User: My target is a bacterial ArsR family transcriptional regulator, and my binder is an antibody Fv.

Target: MHIENCCKGLDDKTLKEIKEKMPKEEALYLLSDFFKVFGDSTRIKLIYALFNGEMCVGTIANLLDMSQSSVSHQLRILRNNRLVKTRKEGKLVYYSLDDKHVEAIYQMGLDHIMEKEVK

Starting design: VH: QVQLQQSGPRLVRPSQTLSLTCAISGDSITSKYVSWSWIRQSPSRGLEWLGRTILYYYGSNDYAVSVKSRITVNPDTSRNQFTLQLNSVTPEDTALYYCARGKYELILRGVYFDYWGQGTLVTVSS VL: QSALTQPASVSGSPGQSITISCTGTSSNRHIKIFYSWYQQHPDKAPKVLLYEDTERPSGVSSRFSGSKSGNTASLTISGLQAEDQADYHCSSSRFNQPPVFGGGTKLTVL

In silico complex, binder last:
């Protein structure tokens, strides 16, 4: 077994440059936490529901066959992570996807999954 | 340079089937983030989307409600082309027919048509 | 969804700005709908001017701009030129639904 051969390929100058350009650890933690929000099938279904536009909690609960309290909890998680935004109209609060980045991230993930399965 | 080249008859009798072909060059019919549509134009109705085929995602062909019972859009991946079949035509189907590539920047944000065929004027009369 | 309403014709003089409206028959502000605009010269196929309400494809002049307010999209042509005389079509599109075209607007430059 030749563990030493595992170190070939990149020289010390290149490795130093890579390390210097790495994002600060705080940014990496925030990015990690951001992606964890997508790692839940219920939240993925909620994001899909909002592709069509804005919805209130009651509409989402009926669509996904969930309690309103469960939907509200999941929407709070999404809002705290800037995946959804709100708009008030009278007593109703409407949720929608926060911006174009959320839509693009979801699409790239779906593309990746579908590319592998089309083979 | 994407180009769409149309072919097919210019005169069709009532009750027959209208068939048109759209050949694609400079792109593949299976390309991601595109769909392939038929759109017609008449003086009285303007532009009217008829239907589309999508090959890169789950899903089926979509057709306009007005023609859904009579229309089929068929892809042919081996020839890199797609066809329109419109059954049981009447003089109201007389129009200038276009094929078009539907482009999606993001699928969630709908479609726009960035490349069009040259158009085929089809007359339906006895 | 439903038909899009455009004015049948508009006119303007060279150098002026004109605006063409496109109004949906459904005023449901909760649905995410995006508009595109097409220019069509006589005997030519349509050419896309705008997509996603305001975005210009590469090669389209910045004289063409778009906006959306409620259920109405607008195309504005600034610095009107003789070659802008054409038909203009709007289209609406949304996630997982068929697109719809408006009836078209004939622009006369004079």
């Amino acid at each position: 077994m030749h563990i030493e051969n595992c170190c070939k390929g990149l020289d010390d100058k290149t490795l130093k440059e890579i390390k210097e350009k790495m994002p600060k650890e705080e940014a990496l933690y925030l990015l990690s936490d951001f992606f964890k929000v997508f790692g839940d099938s219920t939240r993925i279904k909620l994001i899909y529901a909002l592709f069509n536009g804005e919805m209130c909690v009651g509409t989402i609960a009926n669509l996904l066959d969930m309690s309103q309290s469960s939907v509200s909890h999941q929407l709070r998680i999404l809002r705290n992570n800037r995946l959804v935004k709100t708009r008030k109209e009278g007593k109703l609060v409407y949720y929608s996807l926060d911006d174009k980045h959320v839509e693009a991230i979801y699409q790239m993930g779906l593309d990746h999954i579908m590319e592998k399965e089309v083979k | 340079q994407v180009q769409l080249q149309q072919s097919g008859p210019r005169l069709v009798r009532p009750s027959q089937t209208l068939s048109l072909t759209c050949a694609i060059s400079g792109d593949s019919i299976t390309s991601k983030y595109v769909s392939w549509s038929w759109i017609r134009q008449s003086p009285s109705r303007g532009l009217e989307w008829l239907g589309r085929t999508i090959l890169y995602y789950y899903g089926s062909n979509d057709y306009a409600v007005s023609v859904k019972s009579r229309i089929t859009v068929n892809p042919d991946t081996s020839r890199n082309q797609f066809t329109l079949q419109l059954n049981s035509v009447t003089p109201e189907d007389t129009a200038l027919y276009y094929c078009a590539r539907g482009k999606y920047e993001l699928i969630l944000r709908g479609v726009y048509f960035d490349y069009w065929g040259q158009g085929t004027l089809v007359t339906v009369s006895s | 969804q439903s038909a899009l309403t455009q004015p049948a014709s508009v006119s303007g003089s060279p150098g002026q700005s004109i605006t063409i409206s496109c109004t949906g028959t459904s005023s449901n502000r909760h649905i995410k709908i995006f508009y595109s605009w097409y220019q069509q010269h006589p005997d030519k196929a349509p050419k896309v001017l705008l997509y996603e309400d305001t975005e210009r494809p590469s090669g389209v002049s910045s004289r063409f701009s778009g906006s959306k307010s409620g259920n109405t999209a607008s195309l504005t042509i600034s610095g009107l030129q003789a070659e802008d005389q054409a038909d203009y079509h709007c289209s609406s599109s949304r996630f997982n639904q068929p697109p719809v075209f408006g009836g078209g607007t004939k622009l006369t430059v004079l």

How does the design sit on the target?

Expert: Every structure and outcome here is computed, not measured. Numbering runs sequentially along each chain. Binder residues carry HC (heavy chain) or LC (light chain); unlabelled residues are the target's.

The HC loops follow a helical stretch from Lys100 to Met114. HC Leu108 rests against Phe51 and Glu103, while HC Tyr33 and HC Tyr57 hydrogen-bond to Asp111. LC His30 and LC Lys32 pair with the target's backbone at Glu54 and Asn52, and LC Phe95 covers Tyr48 and Phe51. Salt bridges join HC Arg109 and LC Lys32 to Glu103, and LC Glu52 to Lys100. This design is the initial template, the running best against which each mutant is compared.

User: Is HC L108V with HC R109L a favourable change?

Expert: It is predicted to be neutral, so the template stays. Valine keeps leucine's contacts with Phe51 and Glu103. HC Leu109 gives up the salt bridge to Glu103 but also removes a positive charge beside Lys100, effects that may cancel.

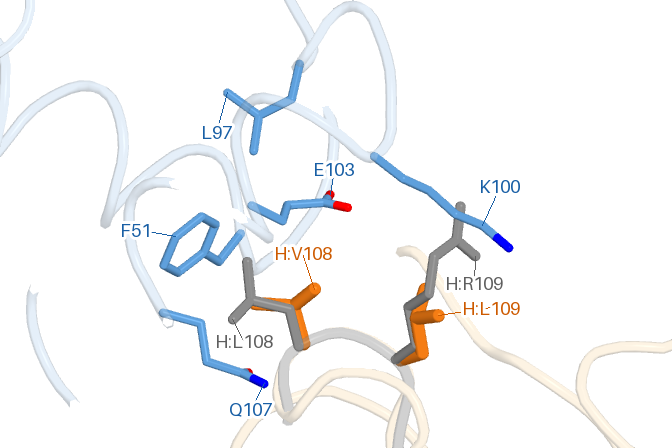
HC L108V and HC R109L near Phe51, Lys100 and Glu103, with old side chains gray, new ones orange and target residues blue. These views use one predicted model apiece and draw its polar contacts as dashes; the text follows the consensus of the predictions, so the two can differ.

User: Briefly, how does HC L106T change binding?

Expert: It leaves predicted binding as is. Leucine lies against Lys100 and Ala104, whereas threonine only grazes Gln107. Other contacts with Lys100 disappear, including the LC Glu52 salt bridge, but added packing by HC Leu108 on Tyr106 and Gln107 may compensate.

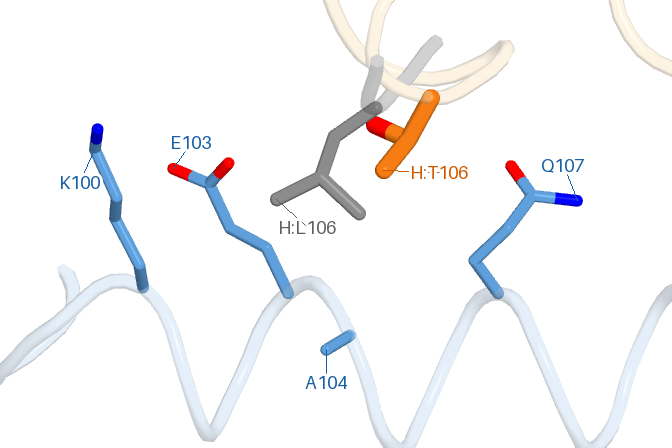
HC L106T with target Lys100, Ala104 and Gln107.

User: Should I prioritize HC Y57R with HC L108K?

Expert: No, predicted binding falls. The mutant cannot be placed reliably, so its contacts offer no explanation. Putting charges where tyrosine meets Met114 and leucine meets Phe51 is plausibly costly, but neither mutation can be singled out.

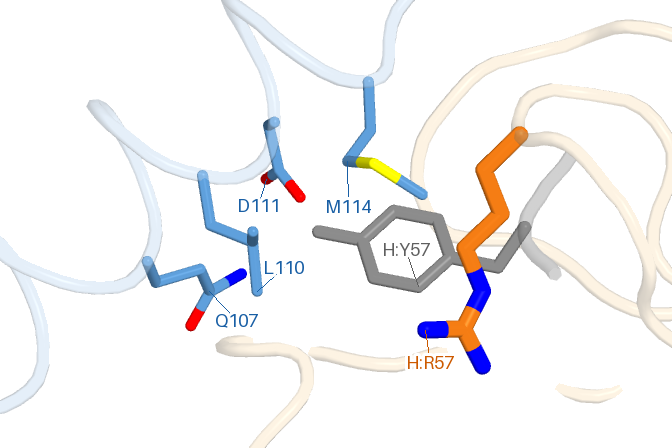
HC Y57R with target Leu110, Asp111 and Met114.

User: Does HC Y57F with LC R29Y favour binding or disfavour it?

Expert: Neither, the predictions suggest. Lacking the hydroxyl, HC Phe57 loses the hydrogen bond to Asp111, but touches Leu110 as well as Met114. LC Tyr29 removes a like charge near Arg87 and hydrogen-bonds to Glu89. Gains and losses may balance.

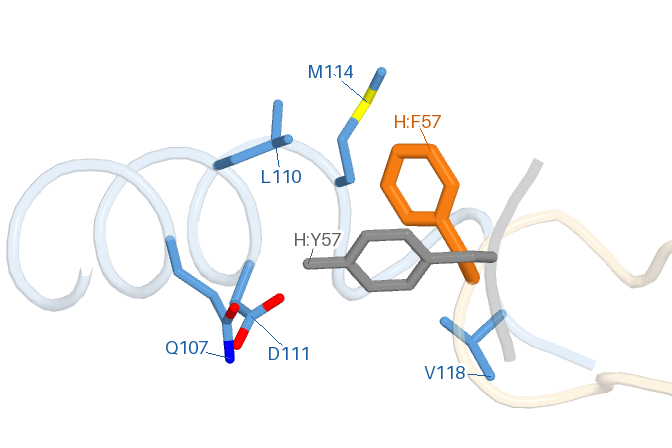
HC Y57F with target Leu110, Asp111 and Met114.

User: Sort HC Y57M with LC K32R: stronger binder, weaker binder or no change?

Expert: A stronger binder, as modelled, and it becomes the template. LC Arg32 keeps lysine's backbone bond to Asn52 and salt bridge to Glu103, and adds contact with Gly53. HC Met57 loses the Asp111 bond and only brushes Met114. Arginine therefore looks the likelier contributor, although this pair does not isolate it.

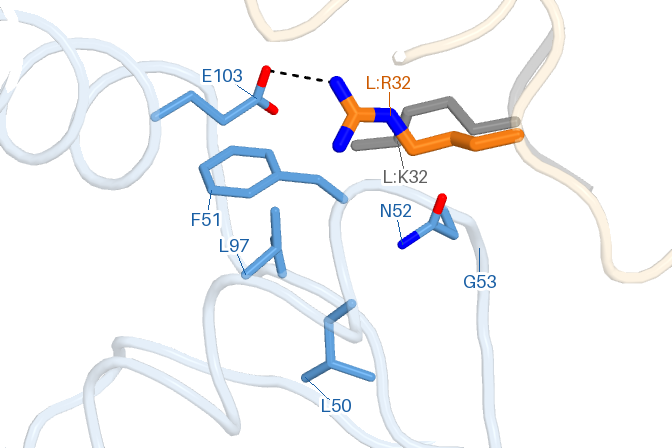
LC K32R with target Asn52, Gly53 and Glu103.

User: Would the HC L108Q mutant lose grip on the target?

Expert: No, its grip is expected to tighten, and the mutation is carried forward. In the template, leucine touches Phe51, Tyr106, Gln107 and Leu110. Glutamine retains only the Phe51 packing but hydrogen-bonds to the Glu103 backbone, while HC Tyr56 gains a bond to Asp111. These polar contacts may outweigh the lost packing.

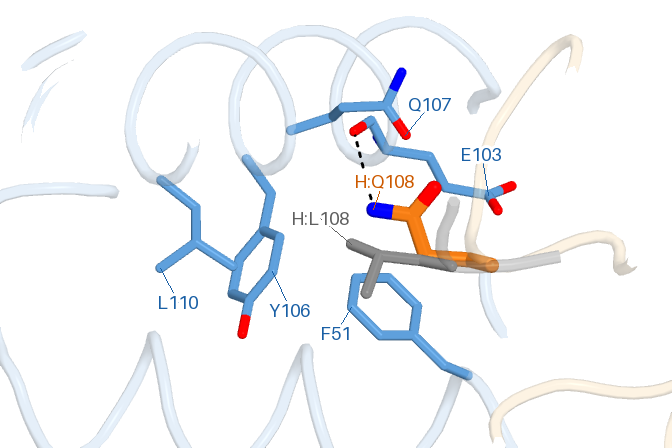
HC L108Q with target Phe51, Glu103, Tyr106 and Leu110.

User: Could you say whether HC K32H is favourable?

Expert: It is computed to be neither favourable nor harmful, so the template stands. Here the lysine only skims Asp111 and Glu115, and histidine only skims Asp111, so there seems little to lose.

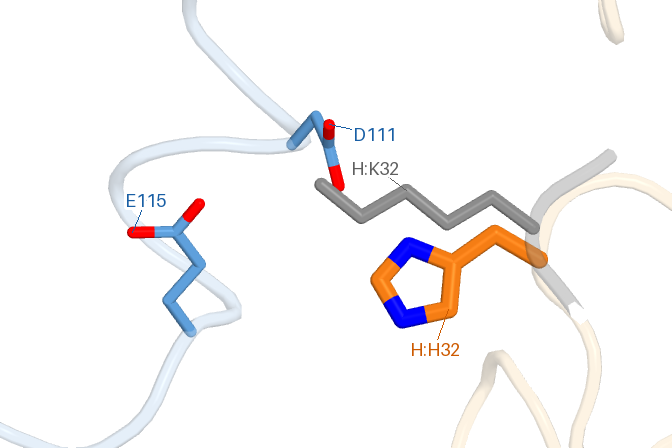
HC K32H with target Asp111 and Glu115.

User: What does HC L106Y with LC I33E do to binding?

Expert: It erodes predicted binding. Tyrosine keeps leucine's contacts with Glu103 and Ala104 but not Lys100, and HC Tyr56 loses its bond to Asp111. LC position 33 has no consistent target contact before or after, so any harm from glutamate would presumably be indirect. Either mutation could be responsible.

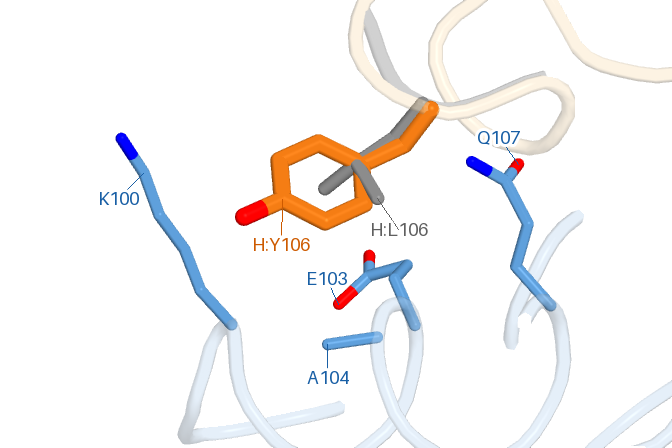
HC L106Y with target Lys100, Glu103 and Ala104.

User: Does LC R32G deserve priority when I choose binders to make?

Expert: No, deprioritize it; predicted binding falls sharply. Arginine leans on Phe51, hydrogen-bonds to the backbones of Phe51 and Asn52, and pairs with Glu103. Glycine holds none of these, and LC His30 also loses its backbone bond to Glu54. Removing the side chain and adding flexibility probably unsettles the loop.

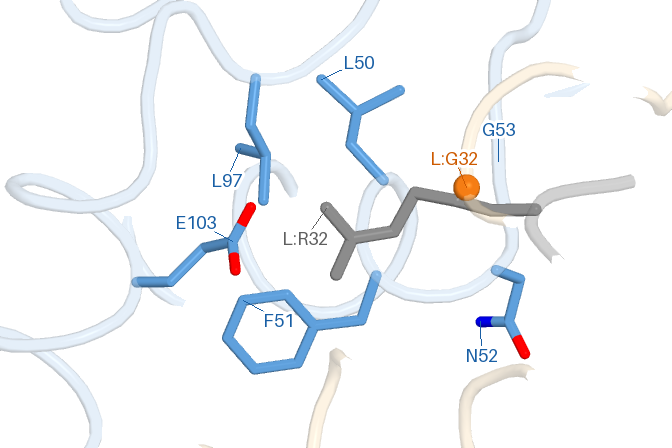
LC R32G with target Phe51, Asn52 and Glu103.

User: Is binding favoured or disfavoured by HC M57Y with HC Q108F?

Expert: Favoured, in the predictions, and both mutations enter the template. Where methionine touches Leu110, the restored HC Tyr57 hydrogen-bonds to the side chain and backbone of Asp111 and lies against Met114. HC Phe108 trades glutamine's hydrogen bond for packing across Phe51, Glu103, Tyr106, Gln107 and Leu110. A broad ring seems to suit that largely nonpolar patch, though both changes may contribute.

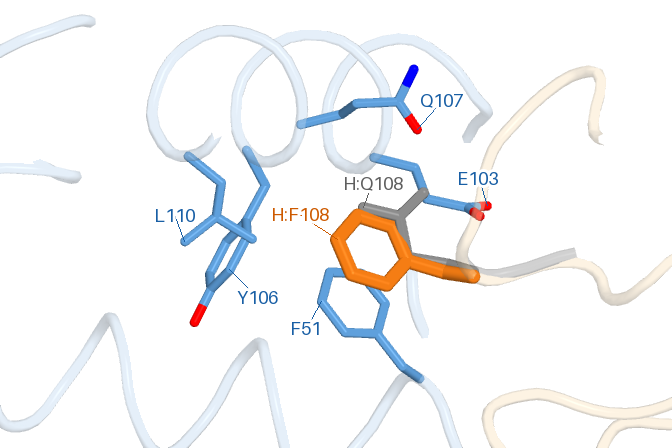
HC Q108F with target Phe51, Glu103, Tyr106, Gln107 and Leu110.

User: Which bin takes HC Y33V with LC R32N: stronger, weaker or no change?

Expert: Weaker, as computed. Valine loses tyrosine's hold on Asp111 and scarcely reaches Gln107. Asparagine preserves the bonds to the Phe51 and Asn52 backbones but, being short and neutral, forms no salt bridge with Glu103. Either loss at these acidic residues could explain the drop.

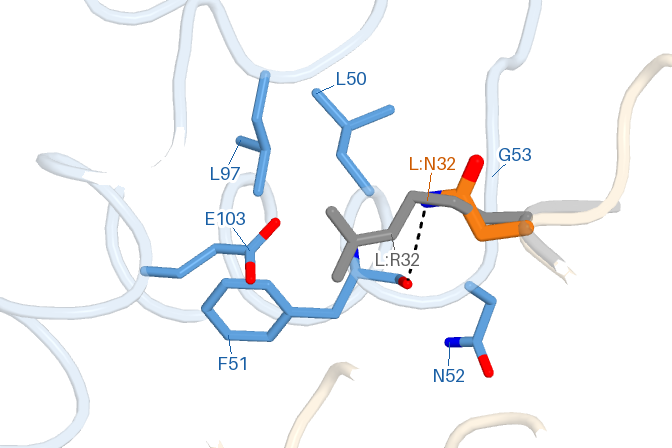
LC R32N with target Phe51, Asn52, Gly53 and Glu103.

User: If HC R109N with LC F95V were made, would it lose grip?

Expert: Yes, its modelled grip loosens greatly. Asparagine gives up arginine's salt bridge to Glu103 and contact with Lys100, while valine touches Asn52 instead of covering Tyr48 and Phe51. The earlier mutant containing HC R109L tolerates losing that bridge, which hints that the missing ring matters, but the template and substitution differ.

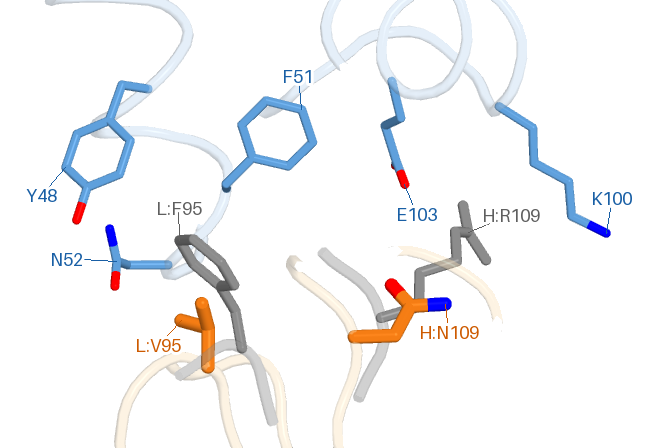
LC F95V and HC R109N with target Tyr48, Phe51, Lys100 and Glu103.

User: Is LC E52W a favourable change?

Expert: No, it is predicted to be unfavourable. Glutamate's salt bridge to Lys100 goes, tryptophan finds no lasting contact, and HC Arg109 also leaves Lys100. The HC L106T mutant loses the same bridge without penalty, so the cost here may reflect tryptophan's bulk or the lack of compensating contacts.

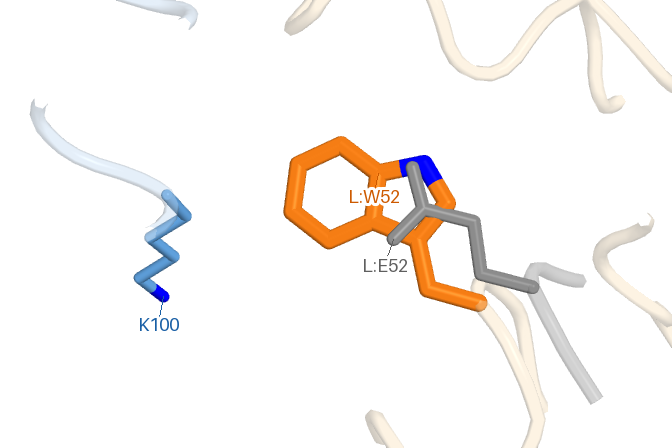
LC E52W with target Lys100.

User: How does HC Y33F with LC F95R change binding?

Expert: It erodes computed binding. HC Phe33 still rests on Gln107 and Asp111 but lacks the hydroxyl that bonds to Asp111. LC Arg95 hydrogen-bonds to Tyr48 yet leaves Phe51, and HC Phe108 loses part of its packing. The missing hydroxyl, the charge beside an aromatic patch, or both may be to blame.

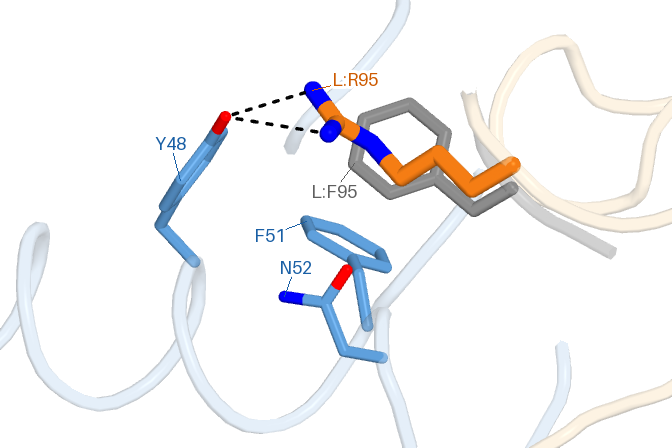
LC F95R with target Tyr48, Phe51 and Asn52.

User: Should I prioritize HC F108V?

Expert: No, expected binding falls, and phenylalanine stays. Valine still touches Phe51, Glu103 and Tyr106 but falls short of Gln107 and Leu110, and the LC Glu52 salt bridge is lost. This single mutation suggests that the ring's reach matters in this template.

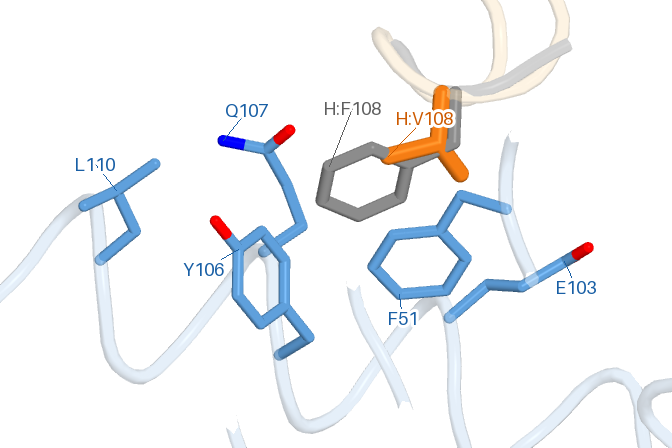
HC F108V with target Phe51, Tyr106, Gln107 and Leu110.

User: Which design is best overall?

Expert: The current template, which is predicted to bind far better than the start, with moderate confidence in its modelled interface. It differs only by HC L108F and LC K32R, since HC position 57 returns to tyrosine.

Final design: VH: QVQLQQSGPRLVRPSQTLSLTCAISGDSITSKYVSWSWIRQSPSRGLEWLGRTILYYYGSNDYAVSVKSRITVNPDTSRNQFTLQLNSVTPEDTALYYCARGKYELIFRGVYFDYWGQGTLVTVSS VL: QSALTQPASVSGSPGQSITISCTGTSSNRHIRIFYSWYQQHPDKAPKVLLYEDTERPSGVSSRFSGSKSGNTASLTISGLQAEDQADYHCSSSRFNQPPVFGGGTKLTVL

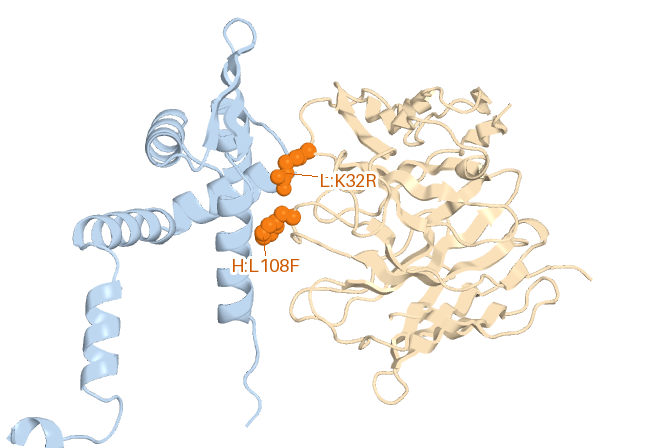
The final complex, with the target pale blue, the binder pale orange and the side chains that differ from the start as orange spheres.

User: What does this target want from a binder?

Expert: The predictions favour aromatic rings around Phe51: HC Phe108 reaching across to Tyr106 and Leu110, and LC Phe95 also covering Tyr48. Glutamine outperforms leucine at HC position 108, so hydrophobicity alone is not the rule there. They also favour a long, positive side chain at LC position 32, where arginine links Glu103 with the Phe51 and Asn52 backbones. The best design keeps HC Tyr33 and HC Tyr57 bonded to Asp111, and acidic LC Glu52 facing Lys100.

They argue against glycine at LC position 32, tryptophan at LC position 52 and shrinking HC Phe108 to valine. With less certainty, because the mutations come in pairs, they discourage replacing HC Tyr33 or LC Phe95, and placing a positive charge at HC position 57 or 108.